The target is a porin from Pseudoalteromonas.

Target sequence: MKALSLIGLLFYSGFSMANSHEVSVGFGEFLEIEDGFLGVQYRHYLTELENDGTPYGLQGYLQKSNNFSVGGFKNDDWHLYQADAEFFIGRDWRVAVDVTQFRDDSALFTATRDTIALVQVGRFVSENMQLGVTLIGERSEFDNYGVDERDTETAIAPFFRYTEIDNGVGWDVKMQKVAADIDFWQIHAGYYLAKNWQISASARLREDDFDQSVVELQTDYWFSSQSALKFGIGSALDDGGINTITLIYTQRF

Starting nanobody, numbered sequentially along the chain: EVQLVESGGGLVQAGGSLRLSCAASGFLVRIMSMTWYRQAPGKEREWVAAINGGGSGEYADSVKGRFTISRDNSKNTVYLQMNSLKPEDTAVYYCNVLRIGADGTLELYWGQGTQVTVSS

Modelled complex:
Amino acid sequence: MKALSLIGLLFYSGFSMANSHEVSVGFGEFLEIEDGFLGVQYRHYLTELENDGTPYGLQGYLQKSNNFSVGGFKNDDWHLYQADAEFFIGRDWRVAVDVTQFRDDSALFTATRDTIALVQVGRFVSENMQLGVTLIGERSEFDNYGVDERDTETAIAPFFRYTEIDNGVGWDVKMQKVAADIDFWQIHAGYYLAKNWQISASARLREDDFDQSVVELQTDYWFSSQSALKFGIGSALDDGGINTITLIYTQRF
Amino acid sequence: EVQLVESGGGLVQAGGSLRLSCAASGFLVRIMSMTWYRQAPGKEREWVAAINGGGSGEYADSVKGRFTISRDNSKNTVYLQMNSLKPEDTAVYYCNVLRIGADGTLELYWGQGTQVTVSS
């Protein structure tokens, strides 16, 4: 009984038995430069998630639960902070916001911040299909011994998402085209083998140079309705080798 | 998306000099921290030099005092001035950058490289 952790006590029925909180801990590495990093994230679902036979990893989207998260990644040289929120408005609309900030920690009297904000507005045109647009803004700030420099850039990306799940099995496919100086596609295709198991692939495909495209393969396995492990590998198409790895543990309560 | 293009490589006699350029472009282009690596045939990539956002350079011991890294923010370009070149400096030189991609994730970007050959 003394071995029961405080986390275990929080999951007991006295805490509502609701699936409305998530904590994730992750590790990743850029293998080509042997640069490893660690991260943590907290997510809150404003409407409790129900175990209704739909995939655990997609319940927030399928049940249209408004949610937000905060988190970050770091190593000795940098920090990355992230916050996001997802809102389902009425029956037909979705708005998502993501803000990410990268900070270079290598110099005490010079500071570099790169902040990107994504605002996605989508409409459900059927039970299985969402169409919309992502608005992208990036602001770079640099302080060099009291001399401020900054730059702001924007872009727009029409997007498409198709989701069809039957008895915990099926597809979740996302696509968008970023319209910028160099156009590129972002594609994610997830397949749920069961409610507790997803295999997925992601790609960034450059229209001007397909060989510079990047792909990622992932598997997301839920040991229960509350605990999951996600593993991923990434590669550049012109290299053919493994360039990145990620490992993420998620605990829902 | 970020694109990195190295240029300025070539054949040079020992004791000579070359200036490499790494031009960055793409969606939301910026140089945060830029790093030069090199790879000789049959060897792993070796870190050479880095420039942070403040313009401060760091160097591997093997090139310290001979190489200088610099940046022109108006051209979104980083330079590697290589002086007193040795045959051991023969390699393909790559630049890279670590920055946020358009999907908000942290990504590592490489150029295609430029060949430097130092004859004895």
């Amino acid at each position: 009984m003394k071995a029961l952790s405080l986390i275990g006590l929080l999951f007991y029925s006295g805490f509502s038995m609701a699936n409305s909180h998530e904590v994730s801990v992750g590790f990743g590495e850029f293998l080509e430069i042997e640069d490893g990093f660690l991260g943590v994230q907290y997510r809150h679902y404003l409407t409790e998630l129900e175990n209704d036979g739909t995939p655990y990893g997609l319940q927030g989207y399928l049940q249209k639960s408004n949610n937000f998260s905060v988190g970050g990644f770091k190593n000795d040289d940098w920090h990355l902070y992230q916050a996001d929120a997802e809102f389902f408005i009425g029956r037909d609309w979705r708005v998502a916001v993501d803000v990410t900030q990268f900070r270079d920690d290598s110099a005490l009297f010079t500071a570099t911040r790169d902040t990107i904000a994504l605002v996605q507005v989508g409409r459900f045109v059927s039970e299985n299909m969402q169409l919309g647009v992502t608005l992208i803004g990036e602001r770079s700030e640099f302080d060099n011994y009291g001399v401020d420099e900054r730059d702001t850039e924007t872009a727009i990306a029409p997007f498409f998402r198709y989701t069809e799940i039957d008895n915990g099995v099926g597809w979740d496919v996302k696509m968008q085209k970023v319209a910028a100086d160099i156009d590129f596609w972002q594609i994610h295709a997830g397949y749920y083998l069961a409610k507790n198991w997803q295999i997925s692939a992601s790609a960034r495909l450059r229209e001007d140079d397909f060989d510079q495209s990047v792909v990622e393969l992932q598997t997301d396995y839920w040991f229960s309705s509350q605990s999951a492990l996600k593993f991923g590998i990434g590669s550049a198409l012109d290299d053919g080798g493994i360039n990145t790895i990620t490992l993420i543990y998620t605990q829902r309560f | 998306e970020v694109q990195l293009v190295e240029s300025g490589g070539g054949l040079v006699q020992a004791g000579g000099s070359l200036r490499l350029s790494c031009a960055a472009s793409g969606f939301l282009v910026r140089i945060m921290s830029m790093t030069w690596y090199r790879q000789a045939p049959g060897k792993e990539r070796e870190w050479v030099a880095a420039i942070n956002g403040g313009g401060s350079g760091e160097y591997a011991d093997s090139v310290k005092g001979r190489f200088t890294i610099s940046r022109d923010n108006s051209k979104n370009t980083v330079y590697l001035q290589m002086n007193s070149l040795k045959p051991e400096d023969t390699a393909v030189y790559y630049c890279n950058v670590l920055r946020i991609g358009a999907d908000g994730t942290l990504e590592l970007y490489w150029g295609q490289g430029t060949q430097v050959t130092v004859s004895s």

Every structure and binding outcome here comes from computation, and none from experiment.

L98K, in the binder's CDR3, is computed to be unfavorable. L98 rests against the target's aromatic F30, W78 and F102, and the lysine mutant cannot be placed reliably on the target. Burying a charge among those rings is the likely cost.

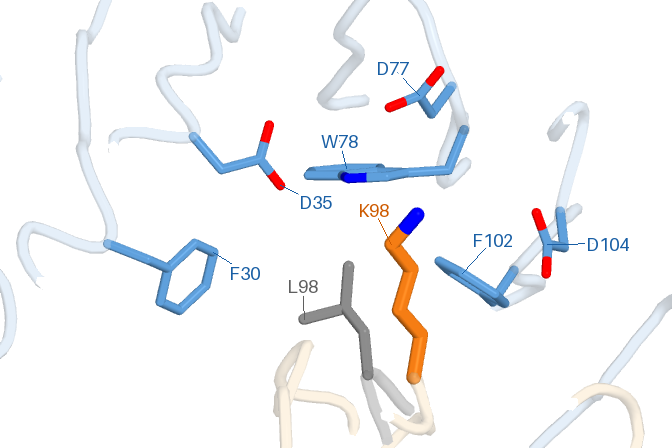
L98K near target F30, W78 and F102, with the old side chain in gray, the new one in orange and target residues in blue. Dashes in these pictures mark polar contacts in a single prediction; the text follows the consensus of the predictions, so the two can differ.

With V29N in CDR1, predicted affinity falls. V29 has no consistent contact with the target, and the mutant's placement is uncertain, so the contacts do not explain the loss.

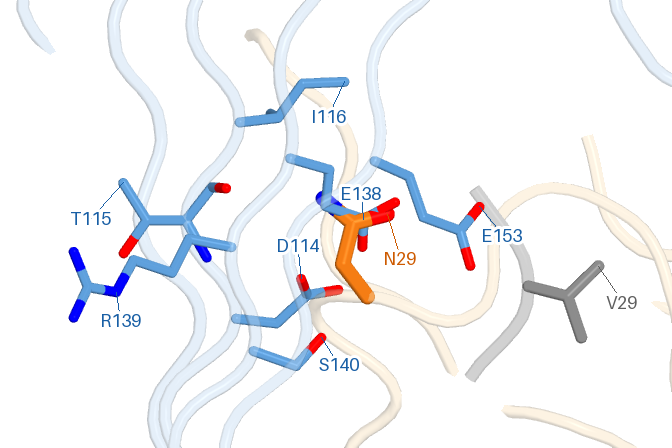
V29N laid onto the earlier design's pose, with target D114, I116, E138 and S140.

L28Y/D103Y is expected to hurt. Binder L28, in CDR1, has no lasting target contact, while D103, in CDR3, only grazes target L118, Q186 and R204. Two bulky rings may be hard to accommodate, but the mutant has no dependable pose and neither change is tested alone.

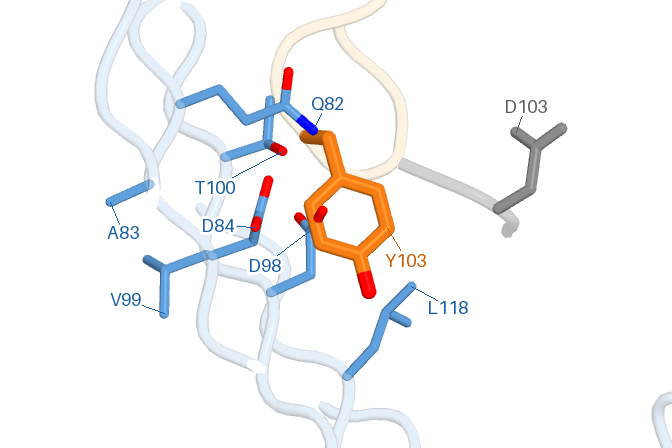
D103Y laid onto the earlier design's pose, with target Q82, D84, D98, T100 and L118.

S33D/G54E reduces predicted binding. In CDR1, S33 hydrogen-bonds to target D104, and in CDR2, G54 lies at the fringe of target T110, F142 and N144. The mutant's pose is unresolved. Repulsion between the added carboxylates and this acidic target is plausible, though the two changes cannot be separated.

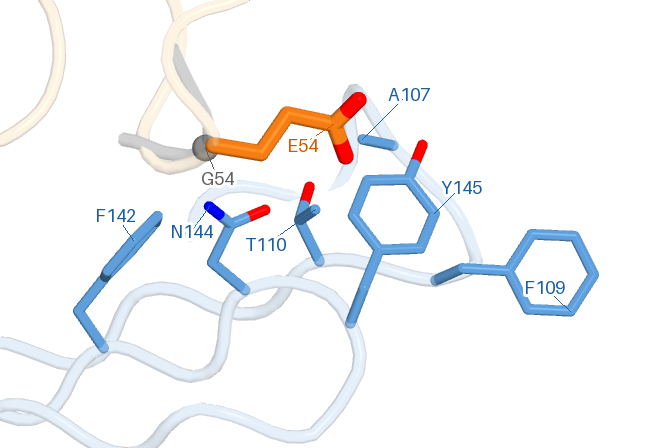
G54E laid onto the earlier design's pose, with target T110, F142 and N144.

G101P sends predicted affinity sharply down. Binder G101 only brushes target I116, so there is little direct contact to lose, yet the mutant finds no reliable placement. Proline may forbid a backbone shape that CDR3 needs.

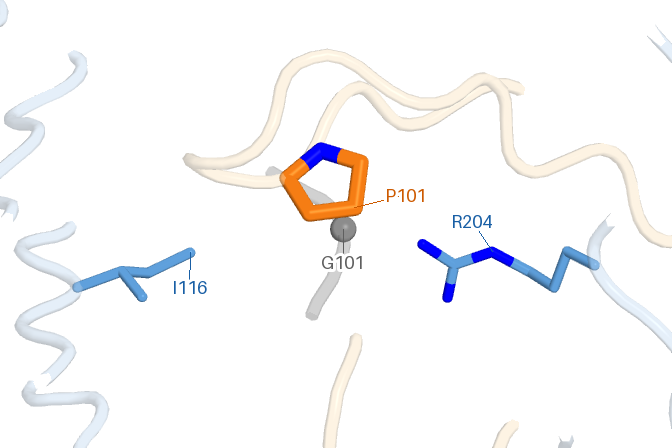
G101P with target I116 and R204.

The pair G26F/R99L is computed to be unfavorable. Binder G26 sits at the edge of target D181, and binder R99 forms a salt bridge with target E138. Leucine cannot keep that bridge, a reasonable cause of the loss, but the pose is uncertain and the added phenylalanine may also contribute.

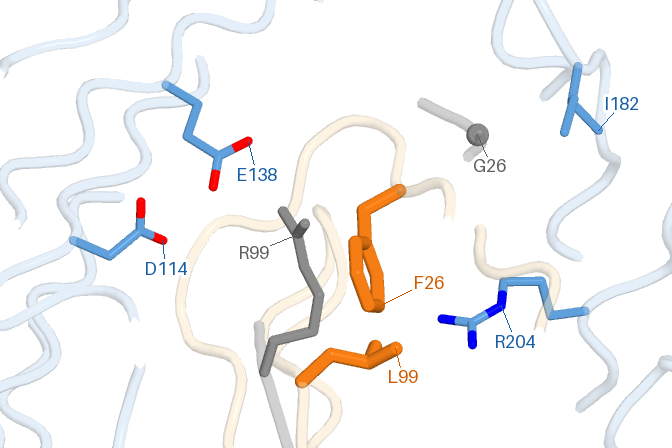
G26F/R99L with target D114, E138, I182 and R204.

Predicted binding is reduced by M32R. This CDR1 methionine lies against target T112 and D114. Arginine could in principle pair with the aspartate, but no trustworthy pose emerges, suggesting that fit matters more here than an opposite charge.

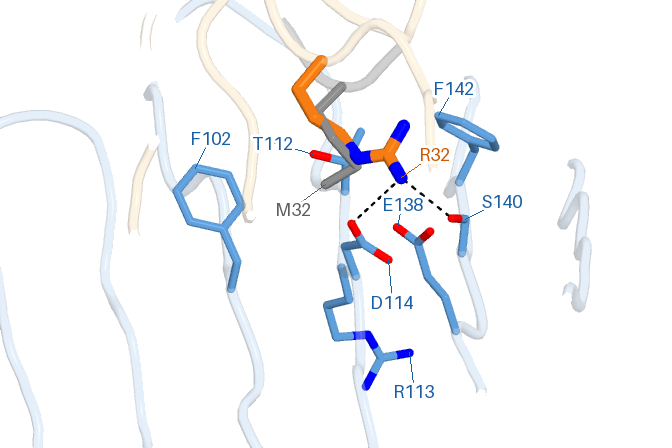
M32R with target F102, T112, D114 and E138.

G53D, in CDR2, is expected to hurt badly. The glycine makes only glancing contact with target F142, and the mutant cannot be positioned with confidence. The site may have little room for a side chain, or the loop may need glycine's flexibility. The starting sequence remains the best design so far.

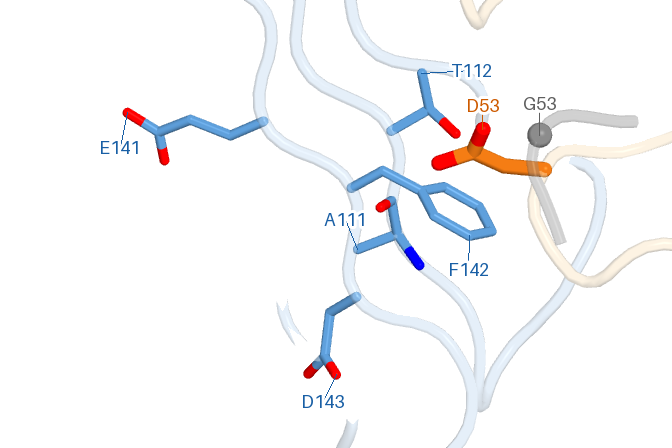
G53D laid onto the earlier design's pose, with target T112, E141, F142 and D143.

With E107R in CDR3, predicted affinity rises. E107 forms a salt bridge with target R204, whereas R107 lies against that arginine despite their shared charge. Elsewhere, binder R99 gains a hydrogen bond to target S140, and binder L106 loses contact with target F30. The contacts do not readily explain the gain, although arginines can stack and a more positive binder may suit an acidic target. E107R is carried forward.

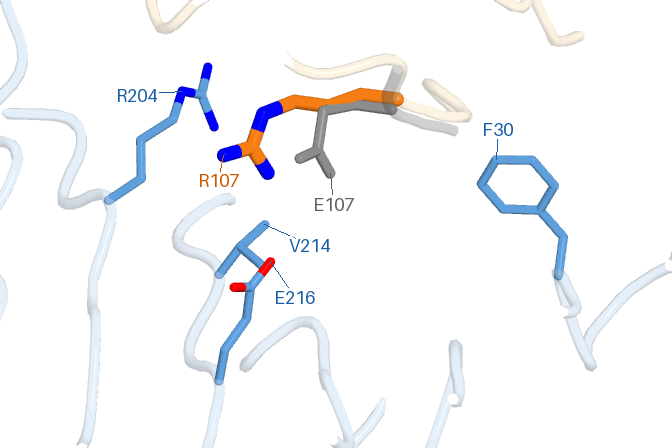
E107R with target F30, R204, V214 and E216.

A102L improves predicted binding over the best design so far. The alanine touches target V178 and F184, while leucine keeps F184 and reaches I136 and E153 in place of V178. Binder D103 now meets target F184 and forms a salt bridge with R204, and binder E1 gains a backbone hydrogen bond to target D181, though binder R99 loses its bond to S140. The larger nonpolar side chain probably fills space and settles the loop. A102L is kept.

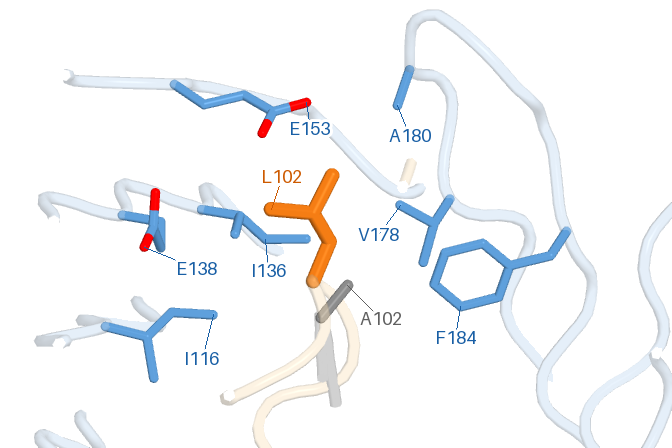
A102L with target I136, E153, V178 and F184.

R99K/I100L is computed to be favorable. Lysine keeps the arginine's salt bridges to target D114 and E138 and also fits closely against D114. Leucine retains target T100, F102 and I116 and the backbone hydrogen bond to D114, exchanging contact with Q101 for D114 and T115. Both changes preserve the chemistry, so a better shape is the likely benefit, though neither can be credited alone. Both join the best design so far.

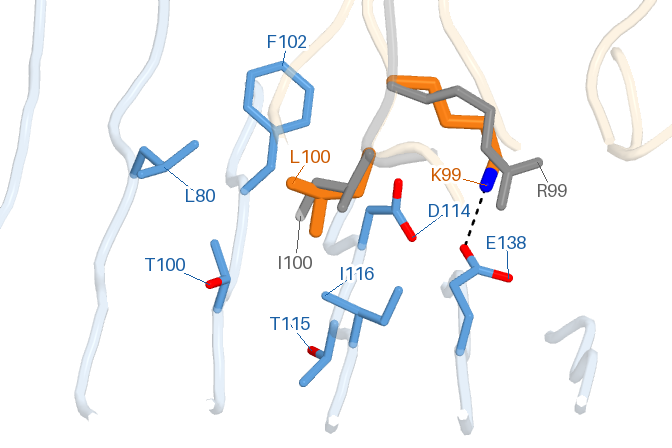
R99K/I100L with target T100, F102, D114, T115, I116 and E138.

R30Y leaves predicted binding about the same. The CDR1 arginine forms a salt bridge with target E149, and tyrosine rests against that residue instead. The charge pair appears replaceable, but with no gain R30 stays.

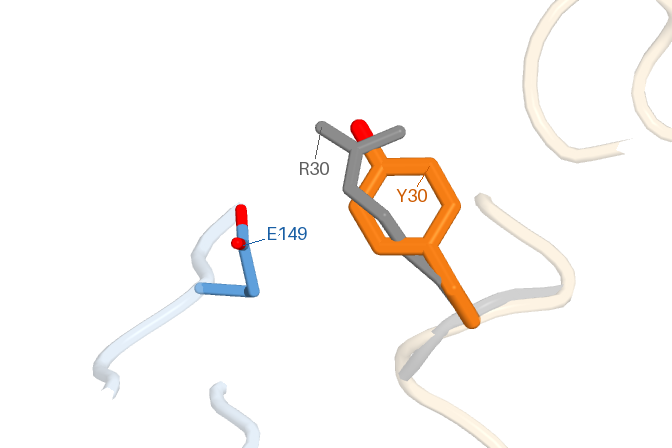
R30Y with target E149.

For L106Y/R107Q, predicted affinity falls steeply. Binder L106 sits among target W78, L80 and F102. Tyrosine keeps the two rings, loses L80 and reaches I33 and D114, hydrogen-bonding to the latter. Binder Q107 lies against target R206 rather than R204. The whole pose shifts, and binder E1 loses target I182, F184 and R204. New contacts, including a salt bridge from binder K99 to target E153, evidently do not compensate. Either change could drive the shift, and neither is kept.

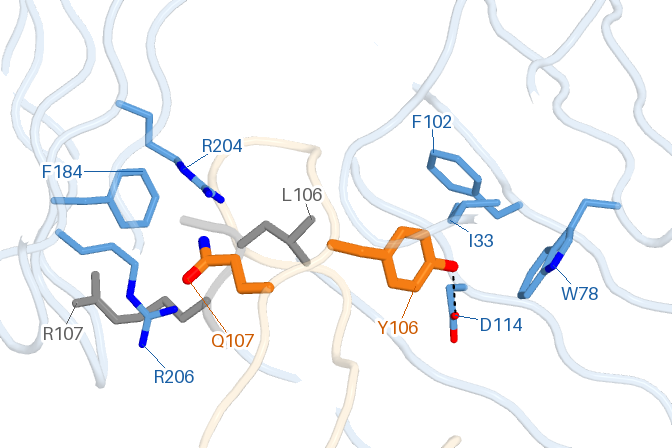
L106Y/R107Q with the old binder laid onto the new pose, showing target I33, W78, F102, D114, R204 and R206.

L28K is computed to be roughly neutral. In the best design so far, binder L28 leans on target D151. Lysine does the same without forming a salt bridge, which may be why its charge adds nothing. L28 is retained.

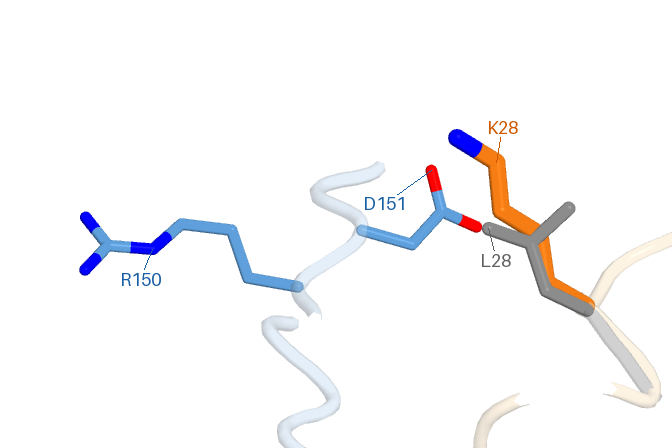
L28K with target R150 and D151.

G53A/L108M is expected to hurt. Alanine makes fuller contact with target F142, and methionine keeps the leucine's partners, target F30 and I33. However, the salt bridge from binder framework R45 to target E32 disappears. That loss may matter, as may a side chain at position 53, but the pair does not isolate a cause and is dropped.

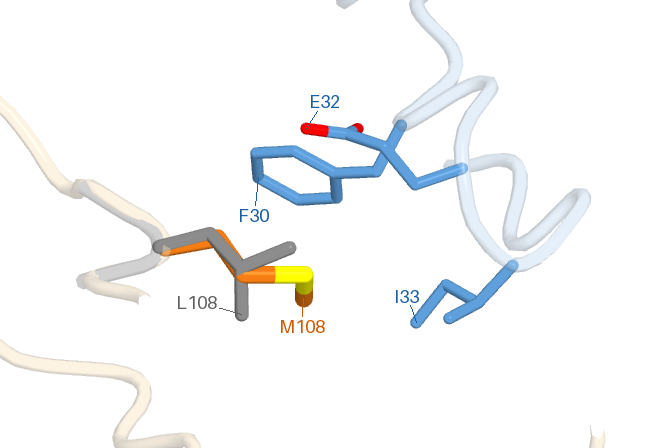
L108M with target F30, E32 and I33.

Predicted binding is greatly reduced with F27L/G53W. Binder position 27 loses its faint contact with target D151, while the tryptophan spreads over target T110, A111 and F142. Binder I31 loses its backbone hydrogen bond to target T112 and its contact with E141, and binder L100 loses target T115. The large ring may pry CDR1 away. That would fit the predicted losses in every mutant replacing G53, although F27L could also disturb the loop. Neither change is adopted.

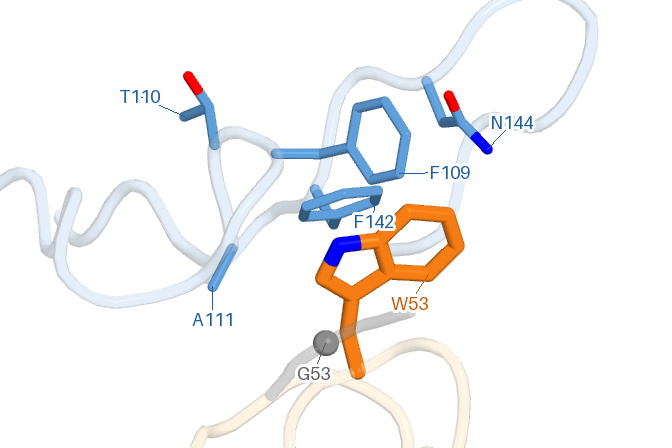
G53W with target F109, T110, A111, F142 and N144.

With E58M/L102M, predicted affinity is essentially unchanged. Binder position 58 has no stable target contact before or after. M102 keeps target I136, E153 and F184 and adds E138 and T154. The extra reach brings no evident benefit, suggesting that leucine already fills this site well enough, and the mutant is set aside.

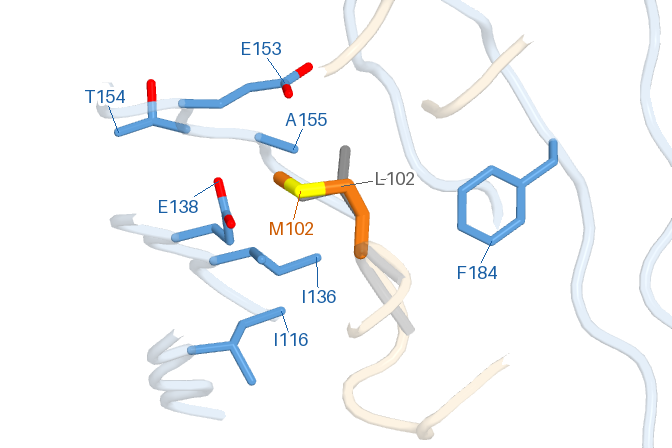
L102M with target I136, E138, E153, T154 and F184.

The best design overall carries R99K/I100L/A102L/E107R, all in CDR3. Its predicted binding is greatly improved over the start, and its interface is modelled with confidence.

Final sequence: EVQLVESGGGLVQAGGSLRLSCAASGFLVRIMSMTWYRQAPGKEREWVAAINGGGSGEYADSVKGRFTISRDNSKNTVYLQMNSLKPEDTAVYYCNVLKLGLDGTLRLYWGQGTQVTVSS

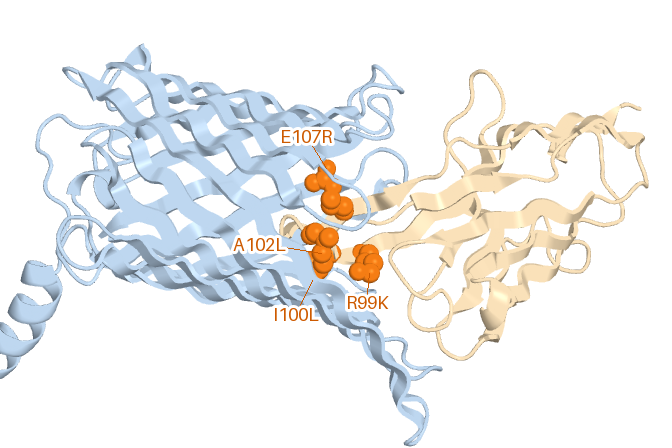
The whole final complex, with the target in pale blue, the binder in pale orange and the side chains that differ from the start as orange spheres.

The predictions favor a binder whose CDR3 lays aliphatic side chains across the target's aromatic and nonpolar residues. Binder L98, L106 and L108 cover the patch formed by target F30, I33, W78, L80 and F102, and binder L100 extends the cover toward target T100 and I116. Position 102 does better with leucine than alanine against target I136 and F184, and methionine appears comparable.

Around this core, the predictions favor a positive side chain at binder position 99, next to target D114 and E138, and arginine over glutamate at 107, with binder D103 and E1 pairing with target R204. In CDR1, I31 lies against target S140 to F142 and E149 to D151, M32 touches target T112, and S33 hydrogen-bonds to target D104. Framework Y37, R45 and W110 meet the target loop at E32 and I33. Binder positions 28 and 30 have some latitude, accepting lysine and tyrosine respectively.

The changes to avoid, by these predictions, are lysine at 98, arginine at 32, asparagine at 29, proline at 101 and aspartate at 53, where keeping glycine looks safest. Paired changes also argue, less directly, against acids at 33 and 54, loss of the charge at 99, and L106Y/R107Q. Added contacts are not expected to help when they come at the cost of the existing pose or its anchoring bonds.